# Fitting a minibinder to glutaredoxin-related protein 5

The starting design is a 66-residue minibinder that lays two helices against an arthropod's mitochondrial glutaredoxin-related protein 5.

Target: MAFSLAGRLGLATTTALLRSPAAATAAAAAASSPLRLLCTASIADKISKLVKEDKVVVFMKGVPENPRCGFSNAVVQVLRMHGVDYSAHNVLEDEALRQGIKDFSNWPTIPQVYIDGQFVGGCDILLQMHQNGELVDELAKVGIKSLLVDAASSAEGSTNEKQEKR

Starting design: MSRSRYRRLFDIFLREFLRMRRRQRRLRRRLRRSFGGDFLSAEDFDDLFADIYWDFGESFEEAAAQ

Here is the predicted structure of the unmutated complex.
Amino acid sequence: MAFSLAGRLGLATTTALLRSPAAATAAAAAASSPLRLLCTASIADKISKLVKEDKVVVFMKGVPENPRCGFSNAVVQVLRMHGVDYSAHNVLEDEALRQGIKDFSNWPTIPQVYIDGQFVGGCDILLQMHQNGELVDELAKVGIKSLLVDAASSAEGSTNEKQEKR
Amino acid sequence: MSRSRYRRLFDIFLREFLRMRRRQRRLRRRLRRSFGGDFLSAEDFDDLFADIYWDFGESFEEAAAQ
């Protein structure tokens, strides 16, 4: 952060490094952004592993015990209602992760939800899936039984619904 | 709080939350048409409204904790 703007631009390509002219062709393009390429490749590999470490993985602002954004909080509330065990990653602690997960999913906002290693959507999509009953189905596909299924199947059978066969 | 009441409260909050989100997205589209596509990223625009949705979530949590 203390590095001056002018130093970065004037020295970014570093005339001394550009004096290795034989490597300056296409390889120089790959090497001329070593910091960003290394971070991008490293963070992309990290994210690929993170989304597969649990059946449900969430990238959010804050942590489930203390969400830092209303959209992240809404996801936490939905998953709590379903009784889902999930892994959460706080993008506010790691700017490379925050930008990397948007590039990884090609989705421009946080939070982001992954089920069985597949990007499902952000806040709005998850809430719509909950509202439409689709979230229960998606969780069942990976072996997660939503608490809402238990409540619906066990309690409903004994309520004021007449046992009329149809 | 009973599970039935909790679910009913959540459904009310969720319905209004999604209504607010649709209006917000429509507003963003109008602003981008007026000021150009570079004006607001989706995340930056969401951040402008994040406190409203935060307060909404806290109100639900308070009601559910009763």

On the binder's first helix, Phe10, Leu14, Phe17 and Leu18 cover a largely nonpolar target surface that includes Phe71, Val78, Met81 and Leu127, while Arg21 and Arg25 pair with the target's Asp124. The second helix brings Glu43 and Asp47 to the target's Lys61, and Trp54 to its Pro67–Asn73 stretch.

All structures and binding outcomes here are computational estimates, and none has been measured. Mutations are always in the binder, and each variant is compared with the parent sequence, the best design so far.

## Variant 1

What follows from Arg21 to Asp, Asp47 to Ser, Tyr53 to Phe and Phe60 to Val?

They are predicted to destabilize the complex greatly, leaving no reliable binding arrangement. Asp21 would face the target's Asp124 with a like charge, and Ser47 cannot keep the salt bridge to Lys61. Either could outweigh the hydroxyl lost at position 53, beside the target's Phe71.

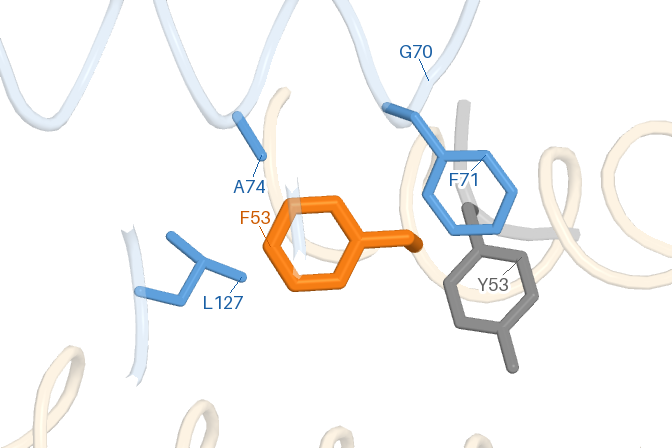
Tyr53 to Phe near Phe71 and Ala74, with the old side chain gray, the new one orange and target residues blue. Only one of the repeated predictions is pictured each time, with dashes for its possible hydrogen bonds; some don't hold up in repeat predictions, and the text doesn't count them.

## Variant 2

How do Leu14 to Val and Asp46 to Pro fare?

The pair is predicted to destabilize the complex, and its placement becomes uncertain. Valine may fall short of the target's Leu127 and His130, while proline could distort the second helix where it meets Phe71.

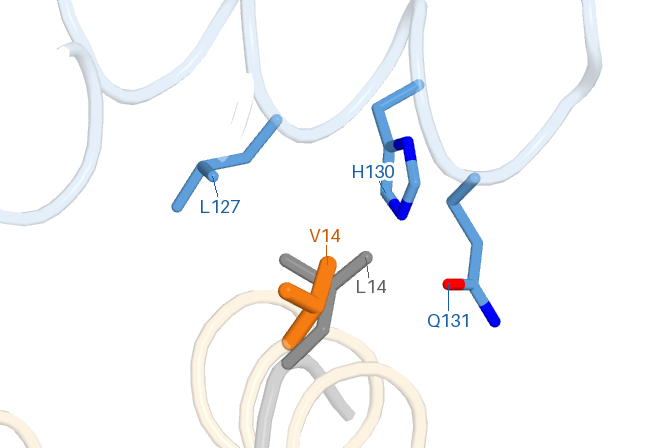
Leu14 to Val beside the target's Leu127, His130 and Gln131.

## Variant 3

What about Arg15 to Leu, Phe17 to Trp, Leu18 to Tyr and Gln24 to Asn?

Strong destabilization is predicted, with no dependable docking. Positions 15 and 24 only graze the target, so the likelier cause is crowding by larger rings at 17 and 18, which both rest on its Leu127.

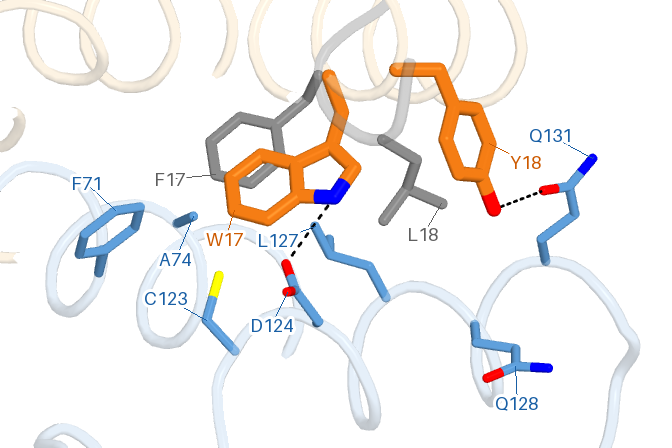
Phe17 to Trp and Leu18 to Tyr near the target's Phe71, Cys123 and Leu127.

## Variant 4

What happens with Phe10 to Val, Tyr53 to His and Glu61 to Val?

The complex is predicted to be less stable, and its geometry is unclear. Val10 may not reach the target's Met81, His53 offers Phe71 a more polar partner, and Val61 cannot hydrogen-bond to Gln77 through its side chain.

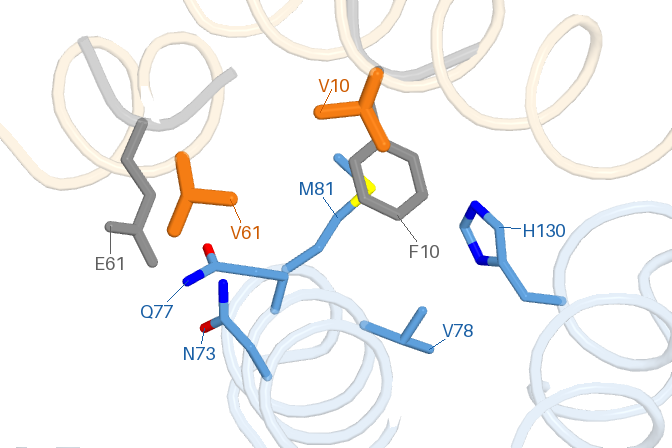
Phe10 to Val and Glu61 to Val, overlaid on the parent's pose, near the target's Gln77 and Met81.

## Variant 5

Where do Leu18 to Ile, Ala50 to Gly and Glu61 to Gln lead?

These mutations are predicted to destabilize the complex, and no trustworthy fit emerges. Glycine may loosen the helix beside the target's Gly70, and isoleucine's branching may suit Leu127 less well. Gln61 could still hydrogen-bond, so the cause remains open.

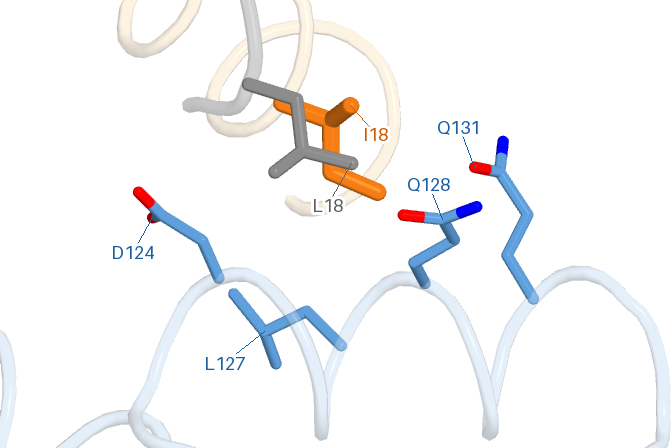
Leu18 to Ile beside the target's Asp124 and Leu127.

## Variant 6

What is the effect of Leu18 to Met, Arg25 to Lys, Ala50 to Ser and Glu58 to Trp?

Predicted stability is essentially unchanged, so the parent sequence stays. Met18 still covers the target's Leu127 and adds Asp124, Lys25 preserves the salt bridge, and Ser50 hydrogen-bonds to the backbone of Gly70. Trp58 finds no lasting partner.

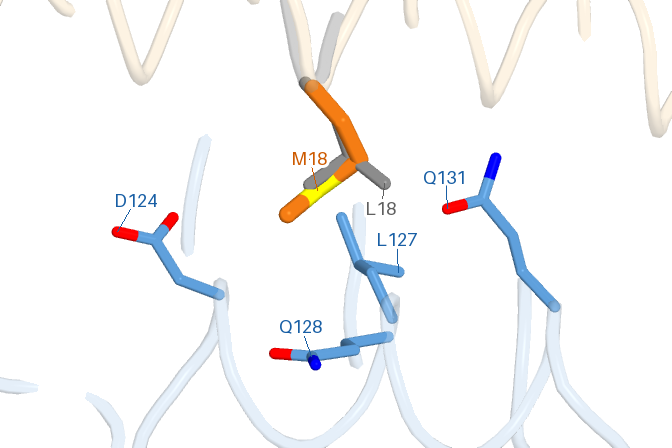
Leu18 to Met beside the target's Asp124 and Leu127.

## Variant 7

How does the complex respond to Phe10 to Tyr, Leu18 to Asp, Glu43 to Leu and Asp47 to Ala?

It is predicted to be sharply destabilized, with no convincing placement. Glu43 loses its pairing with the target's Lys61, Arg98 and Lys102, and Asp47 its pairing with Lys61. Asp18 would also put a charge against nonpolar Leu127.

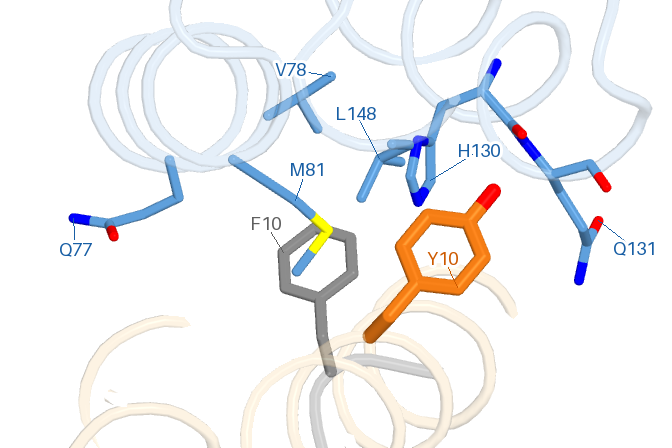
Phe10 to Tyr, overlaid on the parent's pose, near the target's Val78, Met81 and His130.

## Variant 8

What comes of Phe10 to Leu, Arg25 to Leu and Trp54 to Met?

Together they are predicted to stabilize the complex greatly, and this variant becomes the parent sequence. Leu10 keeps the target's Met81, Met54 keeps Cys69, Gly70 and Asn73, and the binder's Leu14 now reaches Val78. Leu25 gives up the salt bridge to Asp124. Slimmer side chains may let the helices settle better, though the contacts alone do not explain so large a gain.

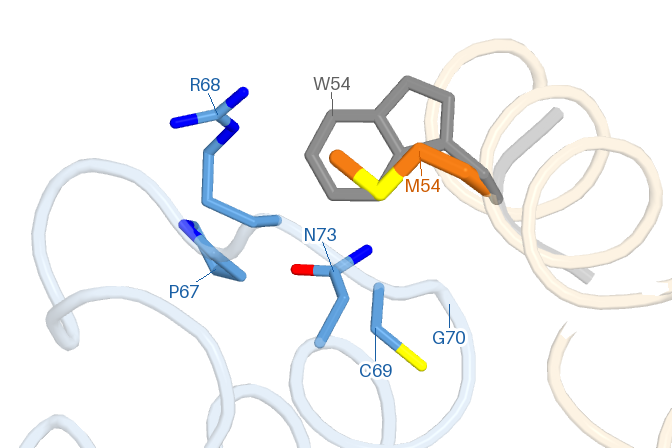
Trp54 to Met beside the target's Cys69, Gly70 and Asn73.

## Variant 9

How do Tyr6 to Arg, Leu40 to Val and Ser41 to Asp compare with this parent?

The prediction is a destabilized complex. Position 6 trades a hydrogen bond with the target's Gln77 for packing on Met81, while loop positions 40 and 41 stay clear of the target. Elsewhere, the binder's Asp47 loses its salt bridge to Arg98, but Leu10 gains His130. These mixed shifts give no clear explanation.

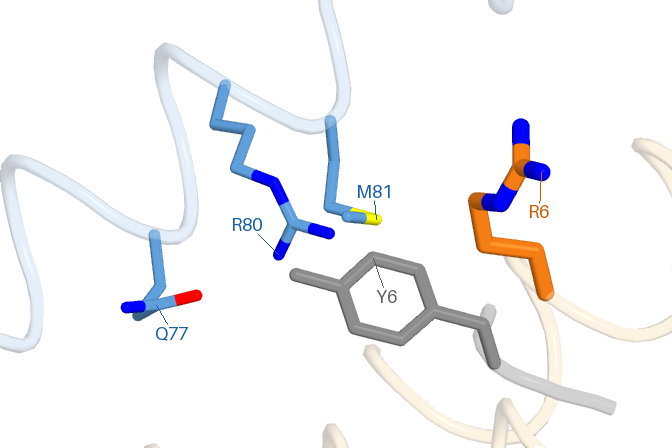
Tyr6 to Arg near the target's Gln77, Arg80 and Met81.

## Variant 10

What do Leu14 to Ala, Phe17 to His, Leu18 to Phe and Ala42 to Gly do?

They are predicted to destabilize the complex severely, leaving the docking unresolved. Ala14 and His17 probably strip nonpolar cover from around the target's Leu127, and Gly42 removes the methyl group that rests on Pro108.

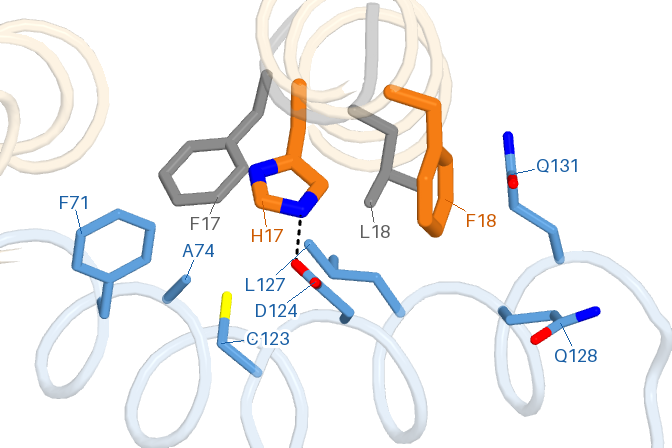
Phe17 to His and Leu18 to Phe near the target's Phe71, Cys123 and Leu127.

## Variant 11

What results from Arg7 to Phe, Leu10 to Tyr, Phe17 to Val and Gly57 to Val?

A large loss of stability is predicted, without a credible bound structure. Valine is probably too short to span the target's Phe71, Ala74, Cys123 and Leu127 as Phe17 does. Tyr10 also brings bulk and a hydroxyl toward Met81.

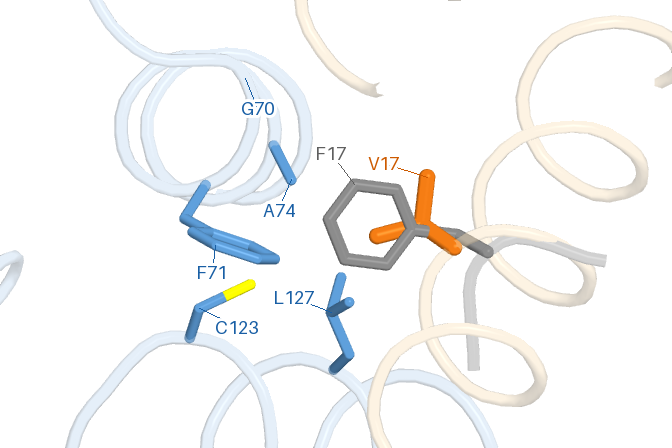
Phe17 to Val among the target's Phe71, Ala74, Cys123 and Leu127.

## Variant 12

What changes with Leu14 to Ile and Asp46 to Met?

This pair is predicted to stabilize the complex, and both enter the parent sequence. Ile14 retains the target's Val78, Leu127 and His130 and adds Gln131, while Met46 extends from Phe71 to Thr109. Broader packing may be the reason, though neither mutation is tested alone.

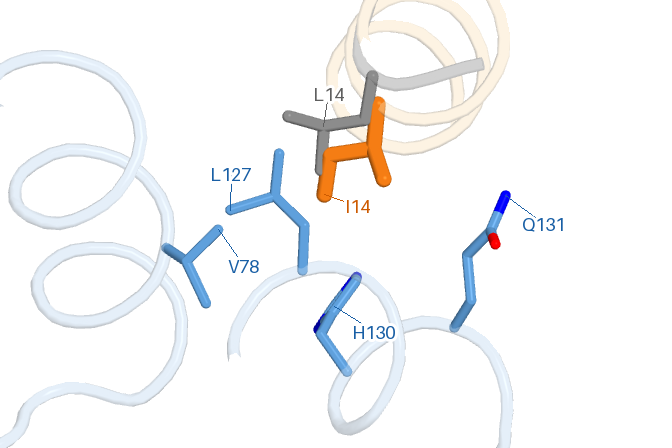
Leu14 to Ile among the target's Val78, Leu127, His130 and Gln131.

## Variant 13

How do Ile14 to Tyr, Phe17 to Trp, Arg21 to Asn and Glu43 to Leu turn out?

The complex is predicted to be heavily destabilized, and the binder's position is uncertain. Larger rings may crowd the target's Leu127, while Asn21 and Leu43 remove the charges that pair with its Asp124 and its basic patch.

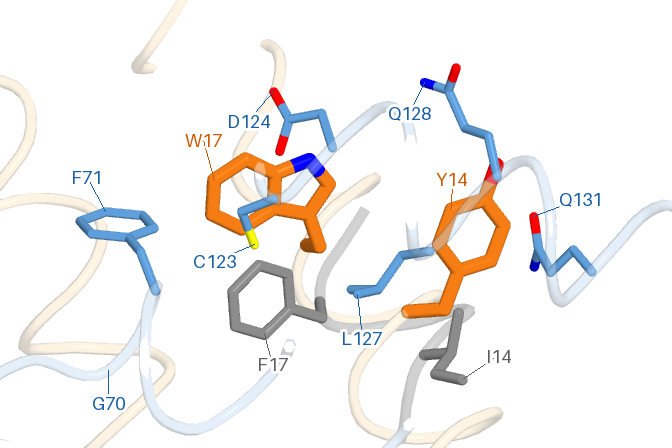
Ile14 to Tyr and Phe17 to Trp, overlaid on the parent's pose, near the target's Phe71 and Leu127.

## Variant 14

What happens with Arg21 to Tyr and Glu61 to Ala?

Major destabilization is predicted, with no settled binding mode. Tyrosine might still lie against the target's Phe71 but cannot form a salt bridge with Asp124. Ala61 gives up hydrogen bonds to Asn73 and Gln77.

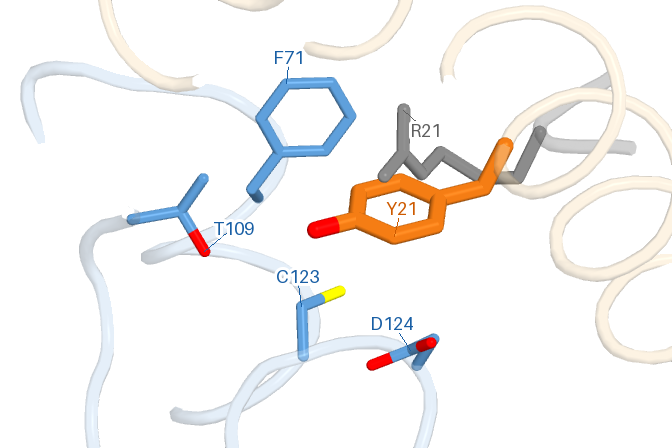
Arg21 to Tyr near the target's Phe71 and Asp124.

## Variant 15

What about Arg3 to Met, Arg21 to Gln and Phe49 to Tyr?

These are predicted to destabilize the complex greatly, and no reliable structure results. Positions 3 and 49 only brush the target, which suggests that losing Arg21's charge opposite Asp124 matters most.

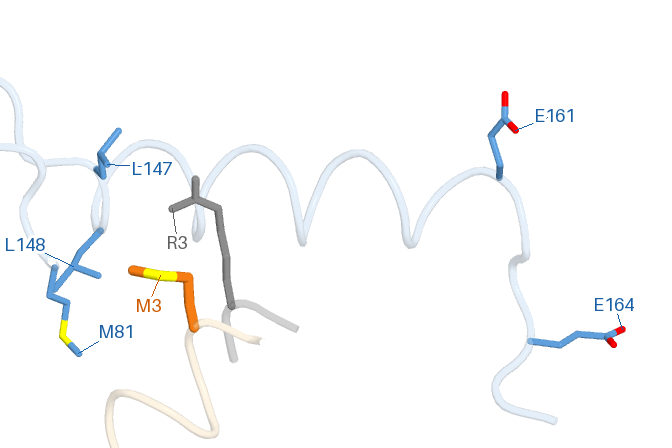
Arg3 to Met near the target's Met81, Leu147 and Leu148.

## Variant 16

What follows from Tyr6 to Arg, Ser41 to Asp, Met46 to Asp and Ala50 to Ser?

The combination is predicted to stabilize the complex, and it is kept. Ser50 hydrogen-bonds to the backbone of the target's Gly70, and Asp46 keeps Phe71 but releases Thr109. Arg6 packs on Met81 and Leu148 despite the like charge of nearby Arg80, the binder's Phe60 gains Met81, and Asp41 has no steady partner. Arg6 and Asp41 also appear in variant 9, and Ser50 in variant 6, without a net gain, so their value may depend on context.

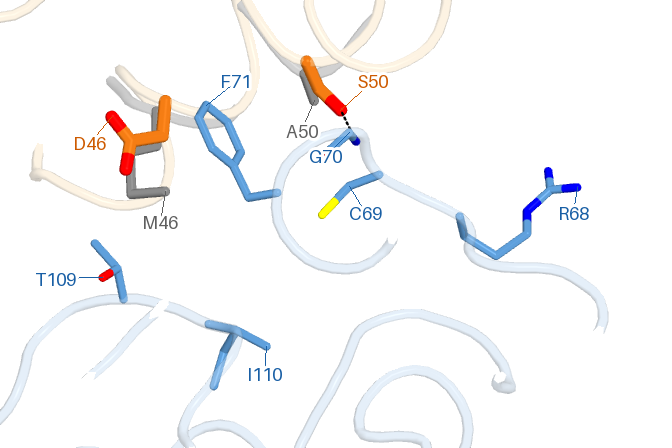
Ala50 to Ser and Met46 to Asp near the target's Gly70, Phe71 and Thr109.

## What this target wants

Variant 16 is the best overall, with a confidently modelled complex predicted to be far more stable than the starting one. It carries Arg6, Leu10, Ile14, Leu25, Asp41, Ser50 and Met54.

Final design: MSRSRRRRLLDIFIREFLRMRRRQLRLRRRLRRSFGGDFLDAEDFDDLFSDIYMDFGESFEEAAAQ

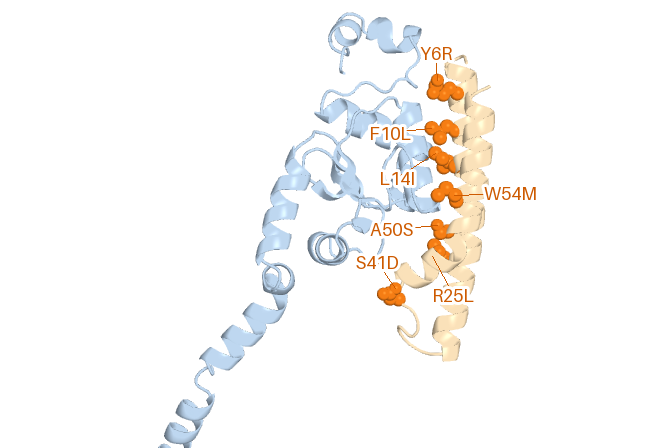
The final complex, with the target pale blue, the binder pale orange and side chains that differ from the start as orange spheres.

The predictions favor medium-sized nonpolar side chains at binder positions 10, 14 and 18, with Phe17 beside them, covering the target's Phe71, Val78, Met81 and Leu127. On the second helix, they favor flexible Met54 and small Ser50 near the target's Gly70.

They also favor complementary polar groups around this core: Arg21 opposite the target's Asp124, Glu43 and Asp47 opposite its basic patch, and Glu61 beside its Asn73 and Gln77. The binder's Arg25 appears dispensable.

Mutations always come in groups here, so lessons about single positions are inferences. With that caution, the predictions argue against replacing Phe17 or Arg21, neutralizing positions 43, 47 or 61, putting tyrosine or valine at 10 or 14, and introducing proline or glycine along the second helix's binding face.